# Substitutions in a nanobody against bacterial glutaredoxin

The surface this nanobody covers on its target, a bacterial glutaredoxin, combines an acidic helix face with neighboring loops that expose backbone groups for hydrogen bonding. All structures and effects described here come from computational prediction of the interface, and none is measured.

Target sequence: MTPKIEVYTTKTCPYCVRAKALLKSRSIAFQEITIDPNDDLQWDALERRSGMQTVPQIFVDGKILGGYTDLADLDARDRLESLKAG

Starting nanobody: AVQLQASGGGFVQPGGSLRLSCAASGFTVSYAYMNWFRQAPGKEREFVSEIRRRDGSTYYADSVKGRFTISRDNSKNTVYLQMNSLRAEDTATYYCAKVLYRAEGGPPEYYWGQGTQVTVSS

Predicted structure:
Amino acid sequence: MTPKIEVYTTKTCPYCVRAKALLKSRSIAFQEITIDPNDDLQWDALERRSGMQTVPQIFVDGKILGGYTDLADLDARDRLESLKAG
Amino acid sequence: AVQLQASGGGFVQPGGSLRLSCAASGFTVSYAYMNWFRQAPGKEREFVSEIRRRDGSTYYADSVKGRFTISRDNSKNTVYLQMNSLRAEDTATYYCAKVLYRAEGGPPEYYWGQGTQVTVSS
Repeated sequence: MTPKIEVYTTKTCPYCVRAKALLKSRSIAFQEITIDPNDDLQWDALERRSGMQTVPQIFVDGKILGGYTDLADLDARDRLESLKAG
Repeated sequence: AVQLQASGGGFVQPGGSLRLSCAASGFTVSYAYMNWFRQAPGKEREFVSEIRRRDGSTYYADSVKGRFTISRDNSKNTVYLQMNSLRAEDTATYYCAKVLYRAEGGPPEYYWGQGTQVTVSS
């Protein structure tokens, strides 16, 4: 089964750009969900799901994986292969 | 529009107490990170305290721990700073702020209120 990857972003977020580029470079499909930076309710709900205050936030099958630095660390350890599974 | 109105400043003797209030409009304080900062003349604005959205967890600068308490009243959409055991070095203009933590690796963004002066002098 191919895992469902969601990436929560804002429009002006350099690490969001890097996270998406990394996923694309590894042929990992994802859905981008763009958050209004001024919508306190969206941010509160996202933080409640993930425990994270900032974007990007990367979810795998509804569970938080982390932000860009977490993704990059996993990639450096060759730990992203399971996200390609089809 | 986001508006923050700080009040409650004044003159107080060392060892005394003051309570600052920050009335908010344009957003709900319990869904926001709210901070107090202060700025003494000739110094940079410095962090004093934070109350976290939803669960209300609090954080303090080391210089005020045990003396200051941040709190909020969600029914009044207001944040407070209870300042006890005041010292001359607490003299500053105090500001409340709505804080936005948005981008990983980036600085927080702030919406600032008007300041209220606290003067601690014998």

Numbering runs sequentially along each chain, without an antibody scheme. At the start, binder R52, R53, R54 and K98 form salt bridges along the acidic strip of target D40, D44 and E47. In CDR3, binder R102 and E104 pair their backbones with target V55. Each variant is built from the best design so far, called the reference, and compared with it.

## Y101L

Y101L is expected to improve binding greatly. The tyrosine at this CDR3 position lies against target Q53, whereas leucine settles among target T10, P37 and W43. Binder R102 shifts too, leaving target P37 and N38 to lie along Q53 and T54 and hydrogen bond with Q53. Binder R53 loses its hydrogen bond to the target D40 backbone.

The two CDR3 neighbors roughly trade places, which plausibly gives leucine a nonpolar surface and arginine a polar partner. Y101L is carried forward.

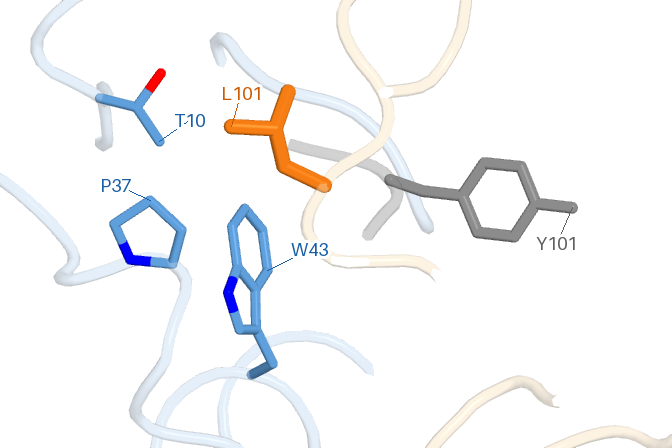
Y101L beside target T10, P37 and W43, with the old binder laid onto the new pose, the old side chain gray, the new one orange and target residues blue. These views use one predicted model apiece and draw its polar contacts as dashes; the text follows the consensus of the predictions, so the two can differ.

## R54D

Against the target, R54D makes for a much worse predicted binder. In CDR2, R54 forms a salt bridge with target D44 and rests against target R48 despite their like charges. The variant cannot be placed reliably, so its contacts are unknown. Aspartate might suit R48, but repulsion from D44 probably matters more.

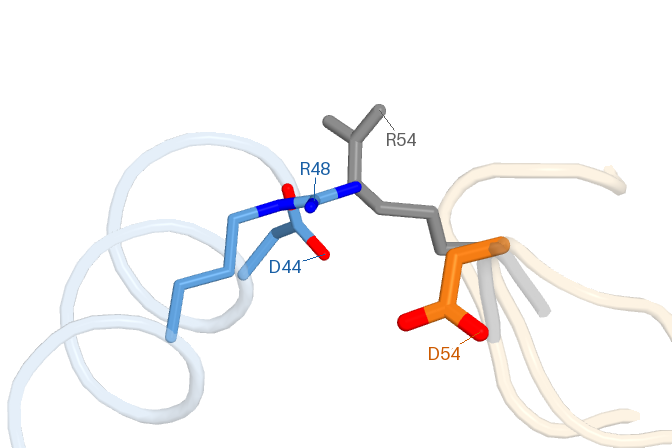
R54D with target D44 and R48.

## K98R and R102Q

K98R plus R102Q vs. the reference: far weaker predicted binding. Binder K98 pairs with target D40, while R102 engages target Q53, T54 and V55. These CDR3 substitutions enlarge one cationic side chain and neutralize the other. No dependable arrangement of the complex emerges, and the cost cannot be assigned to either alone.

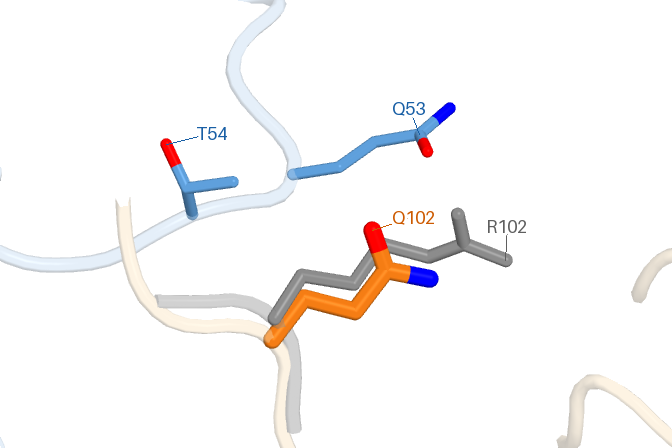
R102Q with target Q53 and T54.

## R102I

Relative to the reference, R102I is predicted to strongly disfavor complex formation. Isoleucine keeps the contact with target Q53 and T54 and the backbone bond to V55, but its hydrocarbon side chain cannot hydrogen bond to Q53. Binder L101 also loses touch with target P37. Filling this space is apparently not enough, and arginine's reach and polar tip seem to contribute.

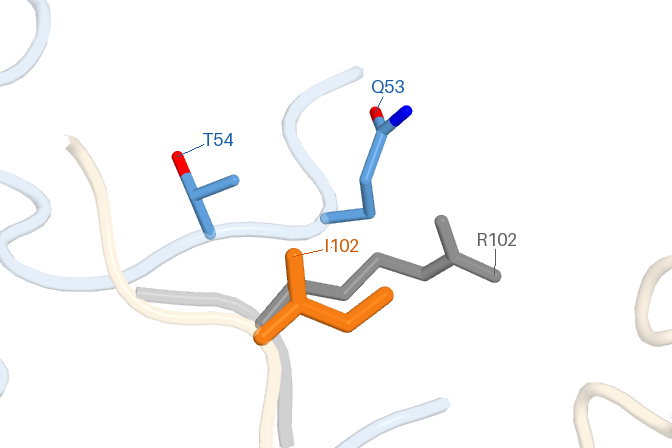
R102I with target Q53 and T54.

## R52H

Judged against the reference, the R52H variant's modelled hold on the target is much looser. The CDR2 arginine forms a salt bridge with target E47, while histidine only grazes target Q53. Being shorter and mostly neutral, histidine probably lacks both the reach and the charge that E47 calls for.

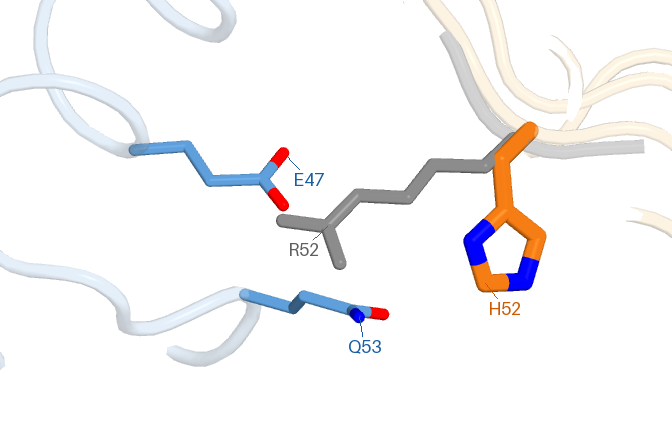
R52H with target E47 and Q53.

## Y31N and R54Y

Together, Y31N and R54Y are expected to weaken binding sharply. In CDR1, Y31 leans on target L41, but asparagine merely brushes L41 and D40. Tyrosine at binder position 54 contacts target D44 without the charge pairing.

Binder R53 picks up a salt bridge to target D44 and a hydrogen bond to the W43 backbone, evidently without making up the difference. Either substitution could be responsible.

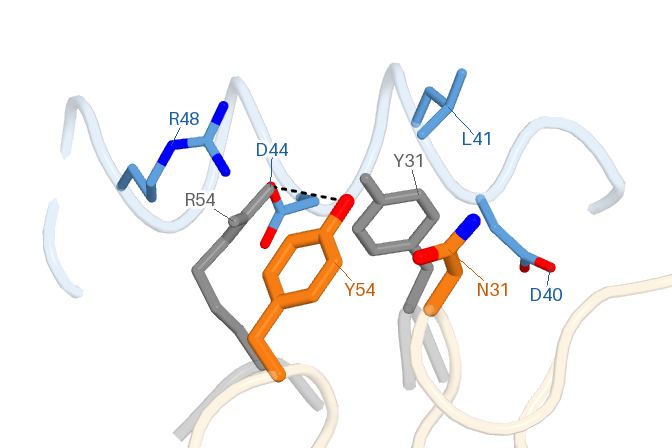
Y31N and R54Y with target D40, L41, D44 and R48.

## R102V and E104N

R102V with E104N makes for a far worse binder in the prediction. Binder E104 nestles against target Y15, G67, Y68 and T69, hydrogen bonding to the Y68 and T69 backbone and the T69 side chain. Such a cluster of donors generally suits a carboxylate, and the shorter, neutral asparagine may fit it poorly. Valine meanwhile removes the polar tip at binder position 102. Without a trustworthy placement of the variant, both explanations stay tentative.

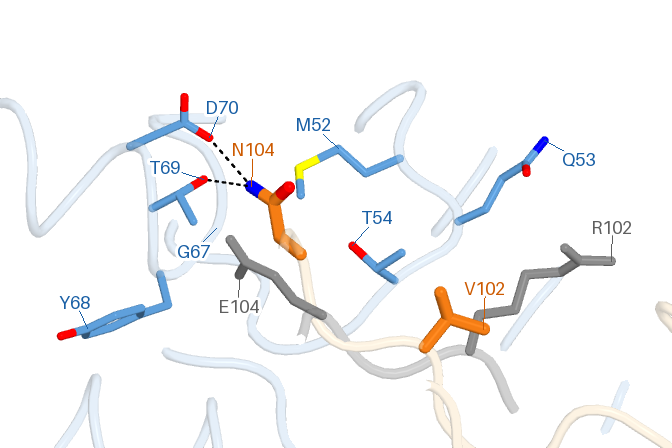
R102V and E104N with target residues including Q53, T54, G67, Y68 and T69.

## L100N

L100N vs. the reference: much weaker computed binding. This CDR3 leucine makes only glancing contact with target P37, N38 and W43, yet the asparagine variant has no well-defined binding position. The contacts do not explain so large a loss, though a change in loop shape is possible.

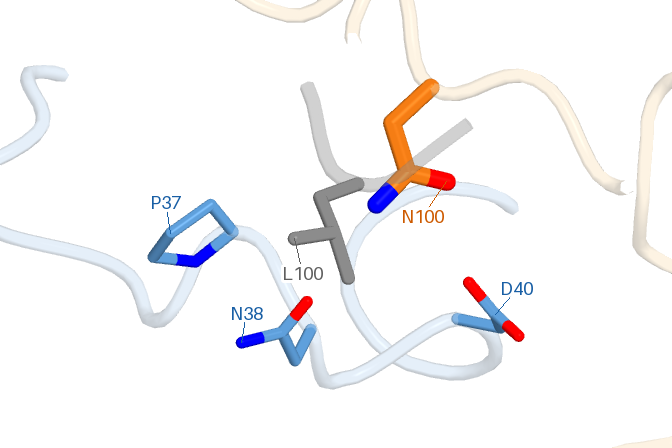
L100N with target P37, N38 and D40.

## R102L and E104W

Relative to the reference, R102L with E104W seems to heavily disfavor the modelled complex. Leucine cannot reproduce arginine's side-chain hydrogen bond to target Q53, and tryptophan brings a bulky ring where a carboxylate meets target Y68 and T69. Either could disturb CDR3, but the variant's geometry is too uncertain to say how.

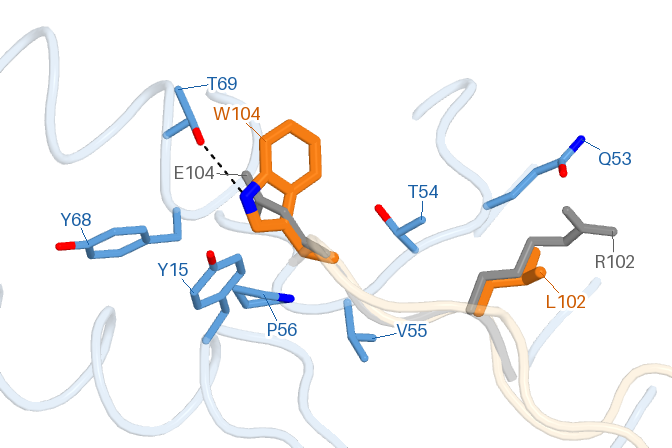
R102L and E104W with target residues including Y15, Q53, T54, Y68 and T69.

## Y31W and E109D

With Y31W and E109D, the predicted hold on the target is looser than the reference's. Tryptophan keeps the contact with target L41 and adds D44. In CDR3, E109 skims target T12, while the shorter aspartate has no lasting partner. These modest changes do not clearly account for the decline.

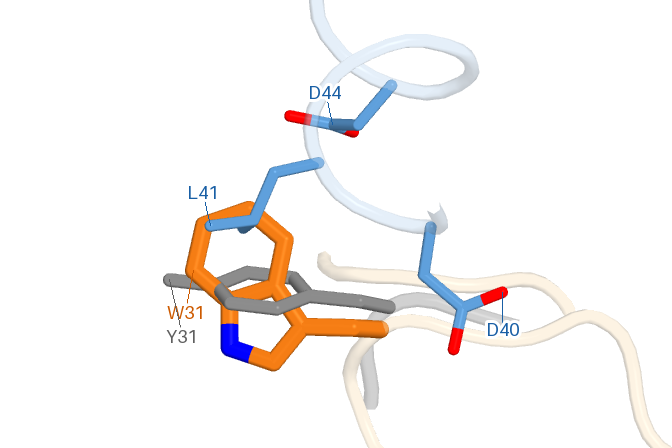
Y31W with target D40, L41 and D44.

## R53S

R53S is expected to weaken binding greatly. This CDR2 arginine stretches across target W43 and D44 and pairs with E47, whereas serine offers just a hydrogen bond to D44. Binder R52 also loses its salt bridge to target E47, and binder L101 slips off target P37. Leaving E47 without these cationic partners is a likely cause.

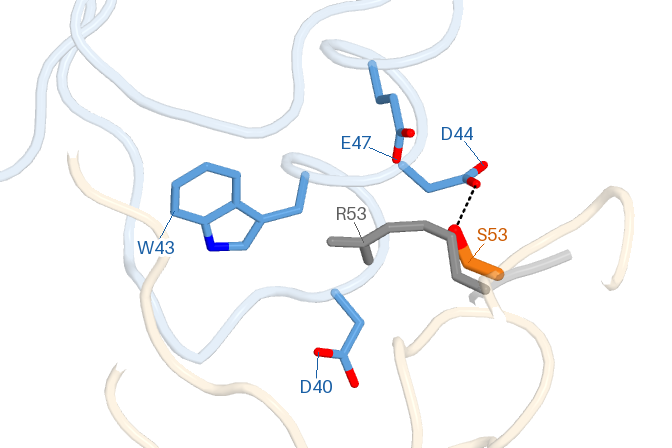
R53S with target D40, W43, D44 and E47.

## L100R and G106L

Against the target, L100R with G106L makes for a better predicted binder. Arginine sits against target P37, which the old leucine only skims. Farther along CDR3, L106 covers target P14, where glycine has no stable contact. Binder Y111 regains a hydrogen bond to target N38, while binder L101 and E104 give up packing against target P37 and T69, respectively.

Covering the nonpolar proline rings may explain the gain, although neither substitution is tested alone. Both join Y101L in the reference.

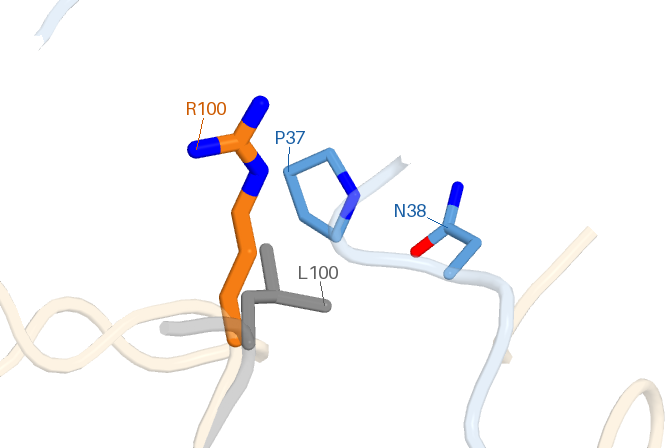
L100R with target P37 and N38.

## F27V

F27V vs. the updated reference: about equivalent in predicted binding. Either side chain at this CDR1 position only brushes target D40, and binder E104 recovers its packing against target T69. The aromatic ring seems to add little at the interface. With no clear gain, the reference keeps F27.

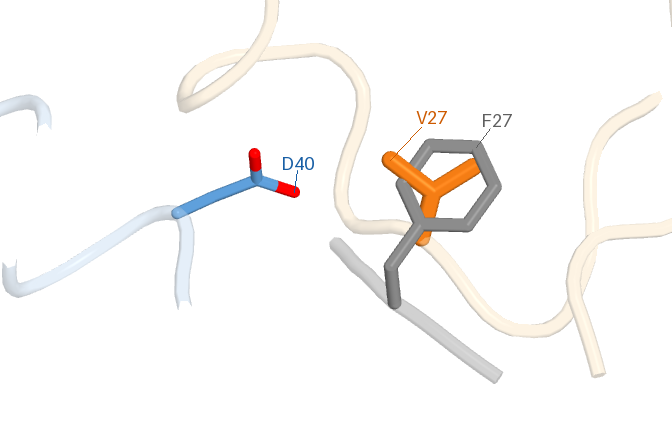
F27V with target D40.

## F27Q and Y31R

Relative to the reference, F27Q with Y31R is computed to strongly disfavor complex formation. Binder Q27 lightly touches target N38 and D40. Binder R31 stays against target L41 and forms a salt bridge with D44, while binder E104 again rests on target T69.

The contacts look reasonable and do not explain the loss. A polar residue at position 27 might unsettle CDR1, or R31 might add excess charge near the CDR2 arginines.

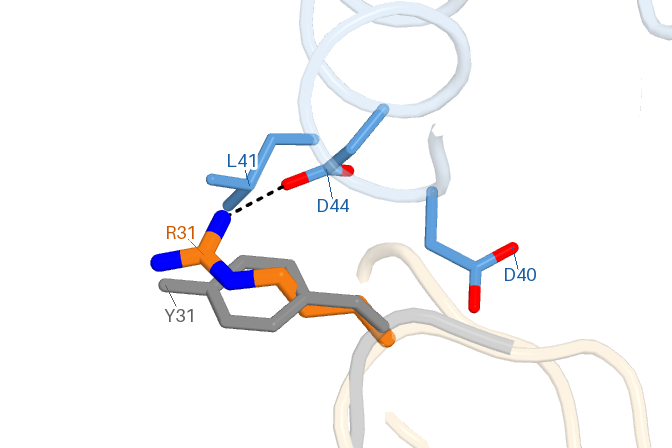
Y31R with target D40, L41 and D44.

## R102Y and L106D

Judged against the reference, the variant with R102Y and L106D has a looser predicted hold. Tyrosine preserves the contacts with target Q53 and T54 and the V55 backbone bond, but not the hydrogen bond to Q53. Aspartate still meets target P14, setting a charge against a nonpolar ring. Binder Y33 also stops packing against target Q53, and binder R52 loses its salt bridge to target E47. Both substitutions may contribute.

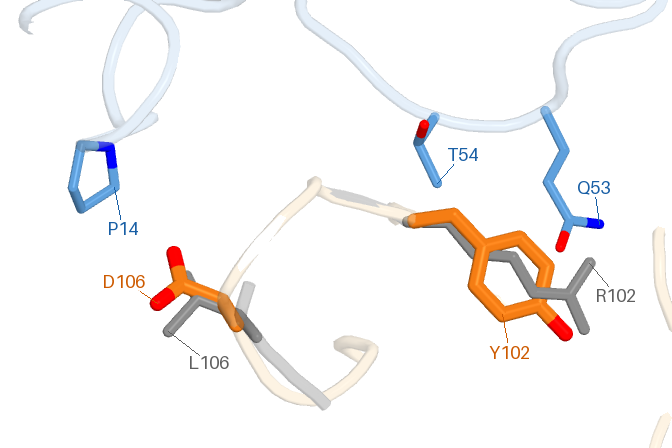
R102Y and L106D with target P14, Q53 and T54.

## Y33N

Y33N is expected to weaken binding. The CDR1 tyrosine lies against target E47 and Q53 and hydrogen bonds to both, while asparagine retains only the bond to Q53. Binder R54 gains contact with target D44, but that apparently cannot replace a ring spanning helix and loop.

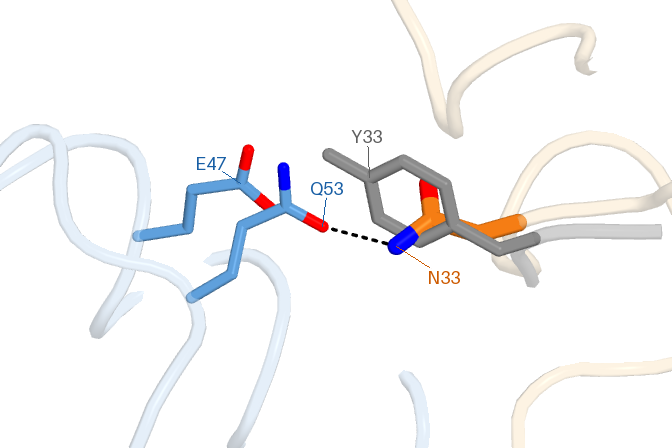
Y33N with target E47 and Q53.

## The design with L100R, Y101L and G106L

The best design overall carries L100R, Y101L and G106L, all in CDR3. It is predicted to bind far better than the starting nanobody, and its interface is modelled with confidence.

Final sequence: AVQLQASGGGFVQPGGSLRLSCAASGFTVSYAYMNWFRQAPGKEREFVSEIRRRDGSTYYADSVKGRFTISRDNSKNTVYLQMNSLRAEDTATYYCAKVRLRAEGLPPEYYWGQGTQVTVSS

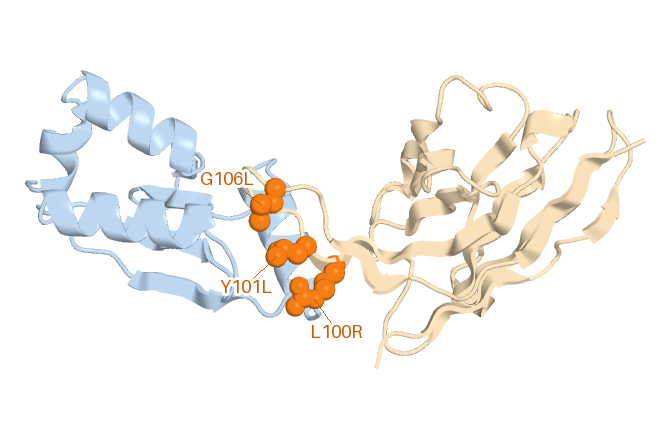
The whole final complex, with the target pale blue, the binder pale orange and the side chains of L100R, Y101L and G106L as orange spheres.

Along the target's acidic helix, the predictions favor long, cationic binder side chains: R52 and R53 facing target E47, and R54 facing target D44. They also favor tyrosine at binder position 33, spanning target E47 and Q53.

In CDR3, they favor leucine at 101 against target T10 and W43, arginine at 102 along target Q53 and T54, and R100 with L106, as a pair, over target P37 and P14. Binder Y31, K98 and E104 look worth keeping for their contacts with target L41, D40 and Y68/T69, respectively, although each is changed only alongside another position.

The predictions argue against shortening, neutralizing or reversing the charge of the CDR2 arginines, putting a purely nonpolar side chain at binder position 102, or placing asparagine at 33 or 100.